# Editing a minibinder against ribosomal protein bL17

How does a binder grip a surface where greasy side chains lie among charged ones? This site on bL17, a protein of the bacterial large ribosomal subunit, mixes leucine, valine and methionine with arginines, acids and amides. A partner has to cover the nonpolar groups while leaving the polar ones either paired or in water.

The target: MRHNKSGRRLGRKPDHRQHMMQNMVTSFFEHERIITTVTRAKELRKLIDKMITLGKRGDLHARRQVLRVIHDQNIVVKLFEMIAPRYTNRPGGYTRIIKLENRQGDNAPMAVIELVEEGFEAKQKDDTDTSAEVVAEKTADSATA

The starting minibinder: DLEEEIEKVKKMSKDEFLKFFEKKLKKAVKEDSAELIRKLGRLTYAHIKANGDKDPEFYKKLLEIVEKYPPSKAIKNLASHIEFLIELISQ

Modelled complex:
Amino acid sequence: MRHNKSGRRLGRKPDHRQHMMQNMVTSFFEHERIITTVTRAKELRKLIDKMITLGKRGDLHARRQVLRVIHDQNIVVKLFEMIAPRYTNRPGGYTRIIKLENRQGDNAPMAVIELVEEGFEAKQKDDTDTSAEVVAEKTADSATA
Amino acid sequence: DLEEEIEKVKKMSKDEFLKFFEKKLKKAVKEDSAELIRKLGRLTYAHIKANGDKDPEFYKKLLEIVEKYPPSKAIKNLASHIEFLIELISQ
Repeated sequence: MRHNKSGRRLGRKPDHRQHMMQNMVTSFFEHERIITTVTRAKELRKLIDKMITLGKRGDLHARRQVLRVIHDQNIVVKLFEMIAPRYTNRPGGYTRIIKLENRQGDNAPMAVIELVEEGFEAKQKDDTDTSAEVVAEKTADSATA
Repeated sequence: DLEEEIEKVKKMSKDEFLKFFEKKLKKAVKEDSAELIRKLGRLTYAHIKANGDKDPEFYKKLLEIVEKYPPSKAIKNLASHIEFLIELISQ
């Protein structure tokens, strides 16, 4: 009697990581910041950038594409009508990662990932993988009014 | 300012909001202001979310108002916004 179970386990396992990433992206757009490991923050940034790029398109197809990733309808509307318009004139770099103290217990390197504000000048160079500690750049803080 | 307008539109009836929407869109198009058109989209969502209206005729009337104007990018985005809201309330 043959036990041949190849293919199914190799081809199409449930993707728990994808589901976790989708939940994290949803939470990110709800709160506009999230605390996670540095590694997850860097990976999350890639998906966030894709979502904001779709948000900047604004057409119905883009809205449906985002809904496949972000299943919370209120958060999809927030992305298209409130978040993405902030970045109309910005070609990329919508988030910053700020390193925090390592987590107790497992000593995991932790970070905040958050949306970049209009009027805040991020570093011109792309330091996203090492830039958690560069958070506090200041040309002028005069727009805080 | 936007927050004041949001609170105002949340309290409007459907008929009041339709008149408000038509007036604001006419002004935004006359001024050629994509920003005002986007603001109107946000106000529309605020009204709909607060009132929970599932009447398809209300959304049809909103689209008819938008479709009176030449389809600039801002007008197309507003139409897409309303079409998407129709799909969401249909679930």

Nothing here rests on binding measurements; every structure and outcome is a prediction.

The binder meets the site with its third helix, carrying Arg42 and Tyr45, and its fifth, carrying Ser80, His81, Phe84 and Glu87. Each variant is made from, and compared with, the best design so far, called the current lead.

## Tyr45 to Lys, Lys73 to Met

What happens when an interface tyrosine becomes lysine and a noncontacting lysine becomes methionine? Predicted affinity falls sharply. Binder Tyr45 hydrogen-bonds to target Asn74 and rests against Val77, a double role that a flexible, charged chain probably fills poorly. The variant cannot be placed reliably, so its contacts are unknown.

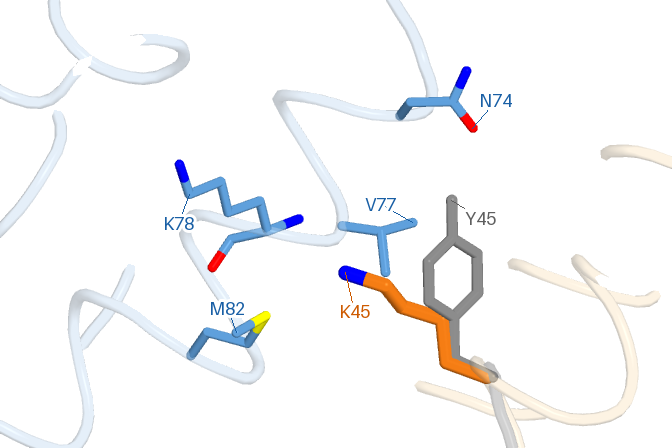
Tyr45 to Lys, overlaid on the earlier pose, with the old side chain gray, the new one orange, and target Asn74, Val77, Lys78 and Met82 blue. These views use one predicted model apiece and draw its polar contacts as dashes; the discussion ignores those that don't recur across predictions.

## Lys73 to Arg, Glu87 to Trp

How does trading an acid for a large ring fare, alongside a conservative swap? The variant ranks far worse, with no dependable binding geometry. Tryptophan cannot reproduce binder Glu87's salt bridge to target Arg64, though its bulk or the accompanying edit could also be responsible.

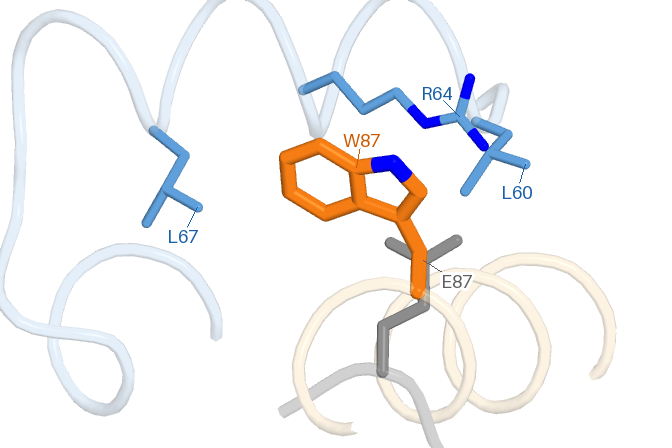
Glu87 to Trp beside target Leu60, Arg64 and Leu67.

## Ser80 to Val, His81 to Gln

Do valine and glutamine suit these adjacent positions? They are predicted to be strongly deleterious. In the current lead, Ser80 lies against target Asp59 and His81 hydrogen-bonds to target Glu81. The new arrangement is uncertain, but branched, nonpolar valine may fit badly beside an acid.

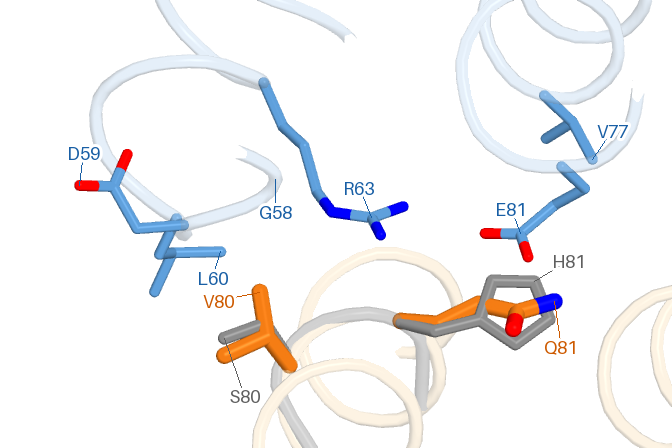
Ser80 to Val and His81 to Gln near target Asp59, Arg63 and Glu81.

## Arg42 to Val, Ser80 to Gly, His81 to Ser

What if three interface side chains shrink together? The modelled interaction gets much weaker. Binder Val42 keeps arginine's contact with target Met82 but loses Glu81. Gly80 and Ser81 only graze the target, giving up the packing on its Asp59 and the hydrogen bond to its Glu81. The shorter residues seem to lack reach.

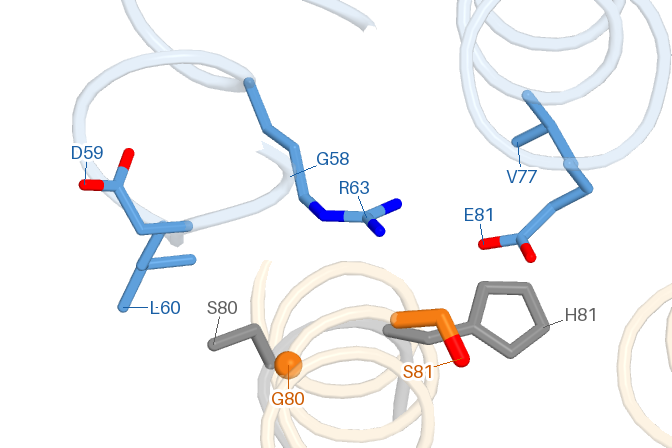
Ser80 to Gly and His81 to Ser facing target Asp59, Arg63 and Glu81.

## Arg42 to Trp, Lys73 to Phe

What do aromatic rings offer in place of positive charges? The pair is predicted to be neutral and is not kept. Binder Trp42 adds target Val77 and Lys78 to arginine's contacts, Phe73 brushes target Lys56 and Arg57, and the backbone of binder Asn77 hydrogen-bonds to target Arg63. Broader contact alone need not improve a design.

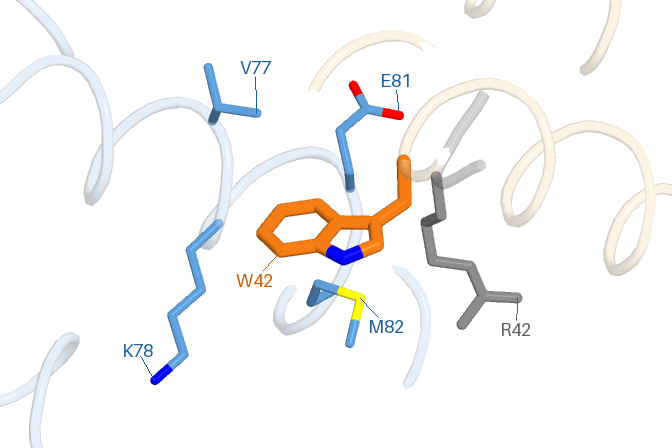
Arg42 to Trp with target Val77, Lys78, Glu81 and Met82.

## His81 to Gln, Phe84 to Leu

And if the fifth helix gives up its rings? Predicted affinity falls steeply, and no trustworthy pose emerges. Binder Phe84 nestles among target Leu60, Arg63, Leu67, Val76 and Val77. Leucine may underfill that largely nonpolar space, while glutamine may miss histidine's bond to target Glu81.

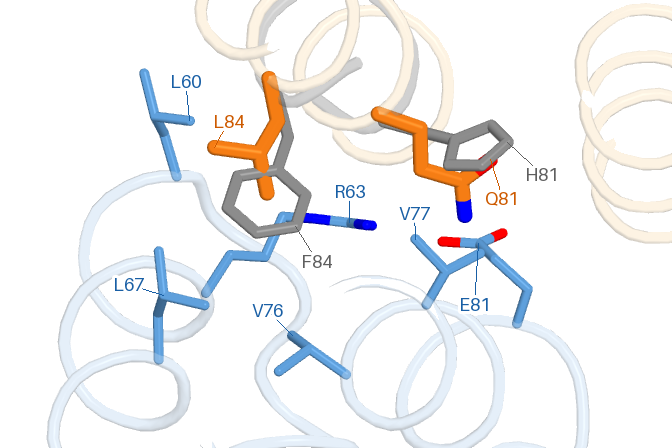
Phe84 to Leu and His81 to Gln, overlaid on the earlier pose, near target Leu60, Leu67, Val76 and Glu81.

## Arg42 to Val, Ala79 to Glu

How does valine at 42 fare when paired with a new glutamate? This variant ranks better and becomes the current lead. Binder Val42 touches target Glu81 but not Met82, and binder Asn77 gains a hydrogen bond to target Arg63. Position 79 makes no lasting contact before or after. The new bond may help, but neither edit can be credited alone.

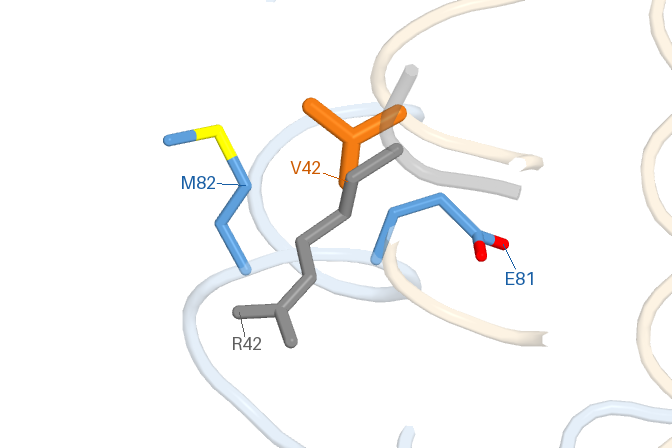
Arg42 to Val beside target Glu81 and Met82.

## Tyr45 to Val, Ser80 to Glu

What follows from shortening one side chain and lengthening another? The modelled interaction gets far weaker, leaving the binder's placement unresolved. Valine cannot supply binder Tyr45's hydrogen bond to target Asn74. Binder Ser80 sits against target Asp59 and Arg63, where glutamate might be crowded or repelled by the aspartate.

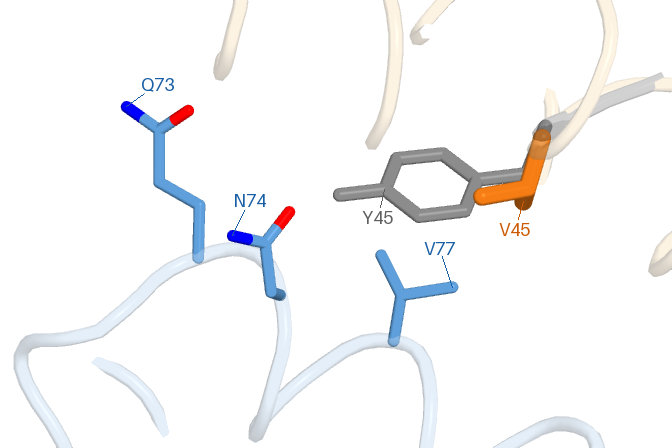
Tyr45 to Val, overlaid on the earlier pose, with target Gln73, Asn74 and Val77.

## Tyr45 to Val, Phe84 to Leu

Can aliphatic side chains stand in for both aromatics? The exchange is predicted to be highly deleterious. The current lead's rings cover target Asn74 and Val77 and the patch around target Leu67. Without a credible pose, we can only infer that size and shape matter beyond greasiness.

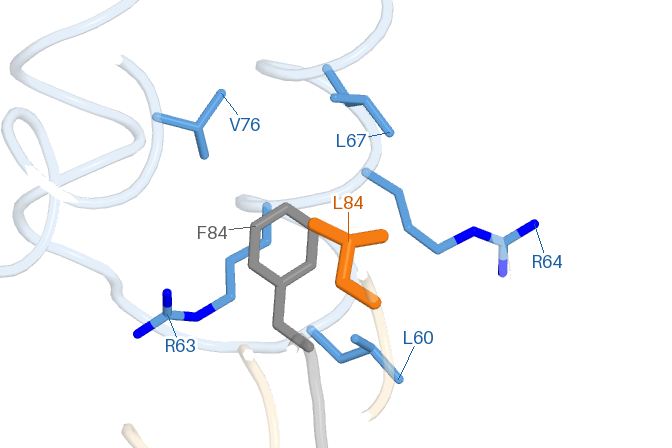
Phe84 to Leu among target Leu60, Arg63, Leu67 and Val76.

## Leu85 to Gln, Gln91 to Arg

What does more polarity near the binder's end do? Predicted affinity falls. Binder Leu85 only skims target Val77, whereas Gln85 hydrogen-bonds to target Gln73; position 91 stays unengaged. Perhaps the bond fails to repay the cost of stripping water from the amides, or leucine supports the binder's fold.

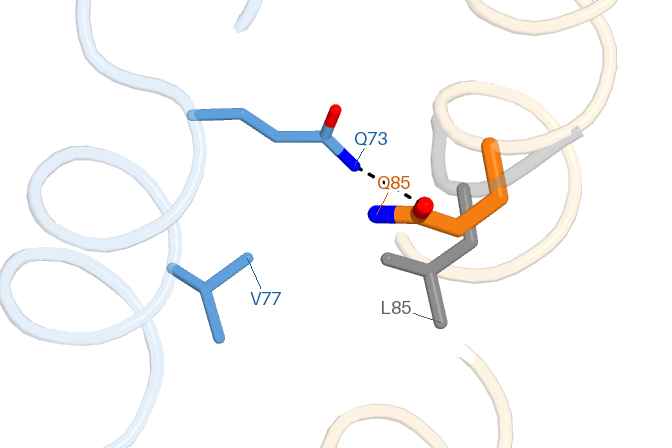
Leu85 to Gln near target Gln73 and Val77.

## Val42 to Leu, Tyr69 to Gln, Ile89 to Val

How about a longer side chain at 42, with two edits outside the interface? Predicted affinity rises, and all three edits pass into the current lead. Binder Leu42 keeps valine's contact with target Glu81 and also reaches Met82, a natural nonpolar partner. That plausibly helps, although the other edits could act through the fold.

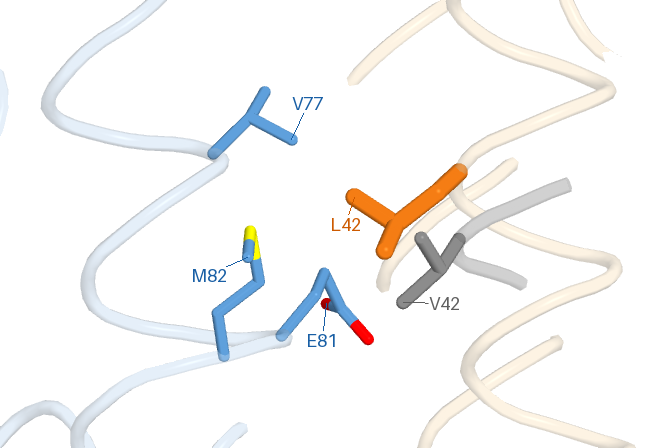
Val42 to Leu with target Val77, Glu81 and Met82.

## Leu2 to Tyr, Tyr45 to Val, Ser80 to Glu

Do Val45 and Glu80 behave differently in this background, with a first-helix edit added? The variant ranks far worse and finds no convincing pose. Binder Leu2 has no stable target contact, so suspicion again falls on losing Tyr45's hold on target Asn74 and placing an acid beside target Asp59.

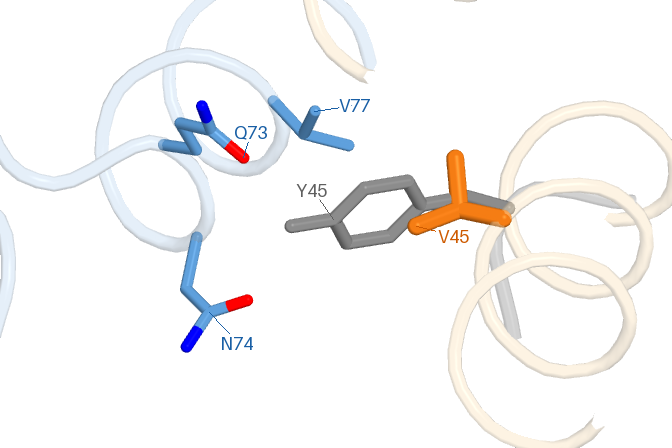
Tyr45 to Val, overlaid on the earlier pose, facing target Gln73, Asn74 and Val77.

## Lys8 to Arg, Gly41 to Ser, Ser80 to Glu

What if Glu80 comes with other partners, leaving Tyr45 intact? The combination is predicted to be severely deleterious, and its geometry is uncertain. Of the replaced binder residues, only Ser80 steadily touches the target, at Asp59 and Arg63. This strengthens the case against glutamate, though Ser41 might disturb the binder's own packing.

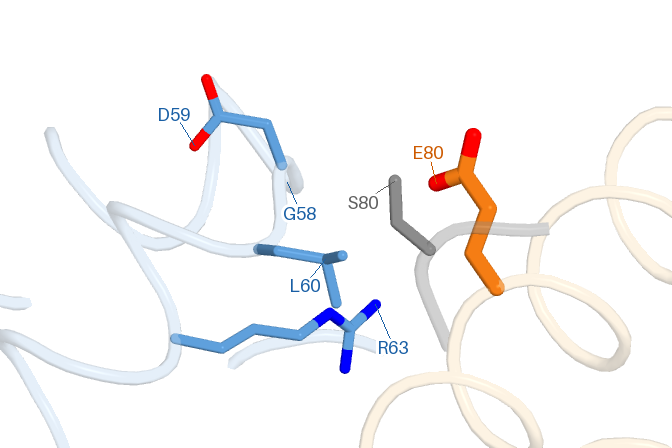
Ser80 to Glu beside target Gly58, Asp59, Leu60 and Arg63.

## Tyr45 to Trp, Glu87 to Tyr

Is there room for more aromatic bulk at 45 and 87? Predicted affinity is essentially unchanged, and the current lead stays. Binder Trp45 preserves the hydrogen bond to target Asn74 and the packing on Val77, and reaches Gln73. Binder Tyr87 loses target Leu60 and lies against Arg64 in place of the salt bridge, which therefore seems replaceable.

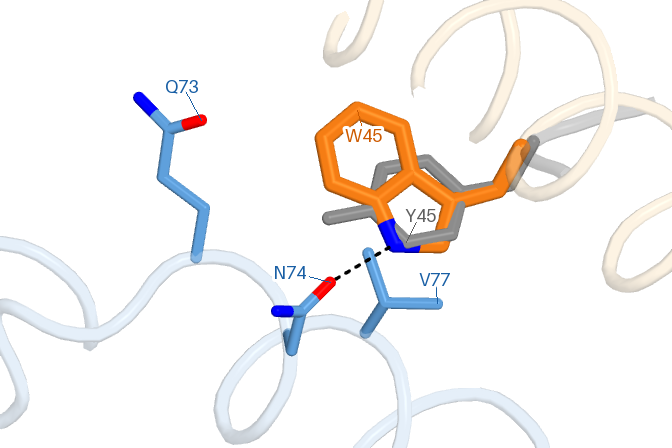
Tyr45 to Trp with target Gln73, Asn74 and Val77.

## Leu42 to Val, Thr44 to Ile

What comes of returning to valine, with isoleucine nearby? The modelled interaction gets weaker. Binder position 42 loses target Met82, while 44 remains out of contact. Binder Arg38 and Asn77 also let go of target Glu81, and binder Lys49 of target Asn74, suggesting that leucine may help seat the wider interface.

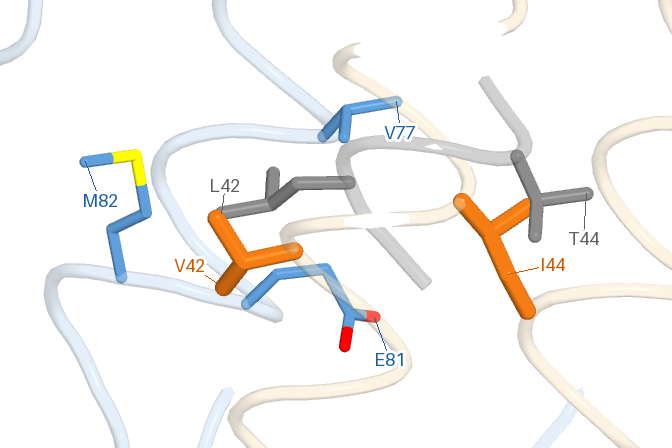
Leu42 to Val and Thr44 to Ile, with target Val77, Glu81 and Met82.

## Leu2 to Tyr, Leu42 to Val, His81 to Ser

How do smaller residues at 42 and 81 combine with tyrosine at 2? Together they rank worse. Binder Val42 misses target Met82, Ser81 lacks histidine's bond to target Glu81, and Tyr2 stays off the interface. Binder Asn77 meets target Gly58 but loses its hydrogen bonds to Arg63 and Glu81. Any of these losses could contribute.

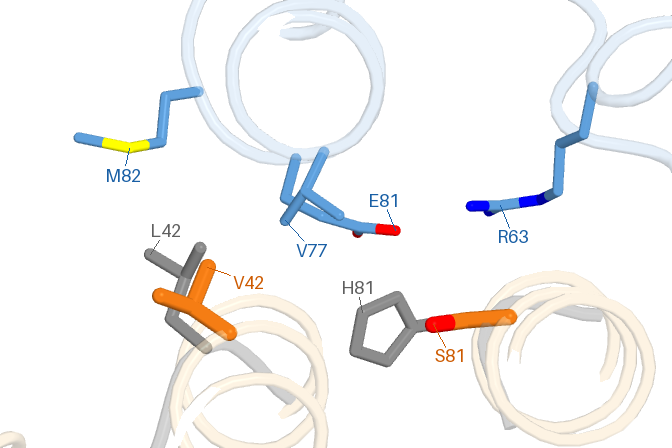
Leu42 to Val and His81 to Ser near target Arg63, Glu81 and Met82.

## Lys39 to Phe, His81 to Ser

And serine at 81 with phenylalanine at 39, keeping Leu42? Predicted affinity falls. Binder position 39 never engages the target, and Ser81 does hydrogen-bond to target Glu81. Despite gains elsewhere, including a bond from binder Tyr45 to the backbone of target Asn74, binder Asn77 again loses its bonds to target Arg63 and Glu81. Histidine may help organize this polar network.

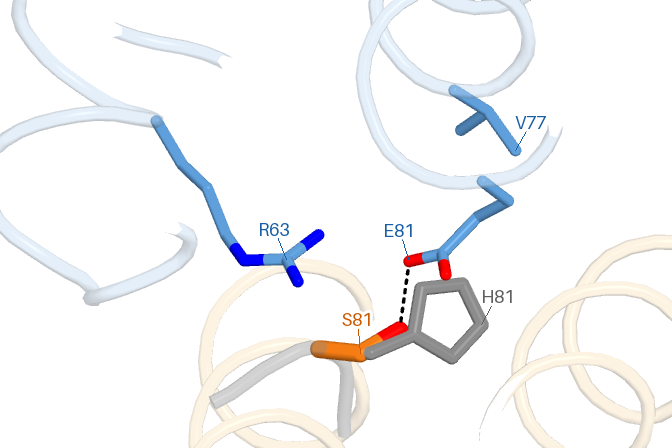
His81 to Ser facing target Arg63, Val77 and Glu81.

## The design with Arg42 to Leu, Tyr69 to Gln, Ala79 to Glu and Ile89 to Val

The best design overall carries these four changes, ranks far better than the start, and has a confidently predicted interface.

Its sequence: DLEEEIEKVKKMSKDEFLKFFEKKLKKAVKEDSAELIRKLGLLTYAHIKANGDKDPEFYKKLLEIVEKQPPSKAIKNLESHIEFLIELVSQ

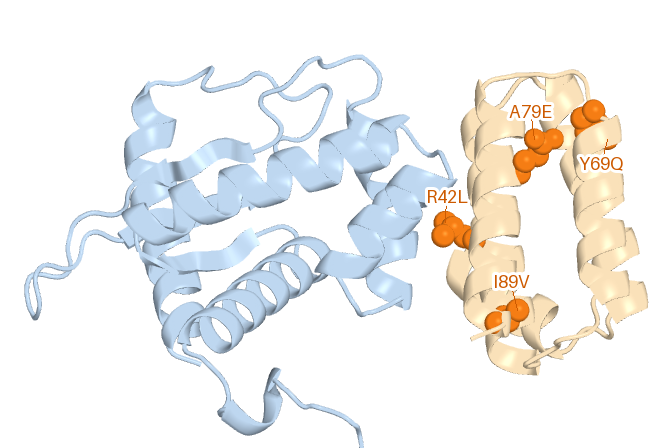
The whole final complex, with the target pale blue, the binder pale orange, and side chains that differ from the start as orange spheres.

## What does this target want from a binder?

The predictions favor aromatic anchors on both contacting helices. Binder Phe84 fills the patch formed by target Leu60, Arg63, Leu67 and Val76. Binder position 45 suits a ring that can also hydrogen-bond to target Asn74, either tyrosine or, apparently, tryptophan. At 42, leucine reaching target Met82 appears preferable to valine.

Around these, they favor well-fitted polar groups on the binder: small Ser80 beside target Asp59, His81 bonded to target Glu81, and Asn77 linking target Arg63 and Glu81. Binder Glu87 pairs with target Arg64, though tyrosine is tolerated there alongside Trp45.

They disfavor variants that remove the rings at 45 or 84, put glutamate, valine or glycine at 80, or replace His81 with serine or glutamine. Because every variant combines edits, these preferences are inferences, but they suggest that preserving the anchors and their polar surroundings matters more than simply adding contacts.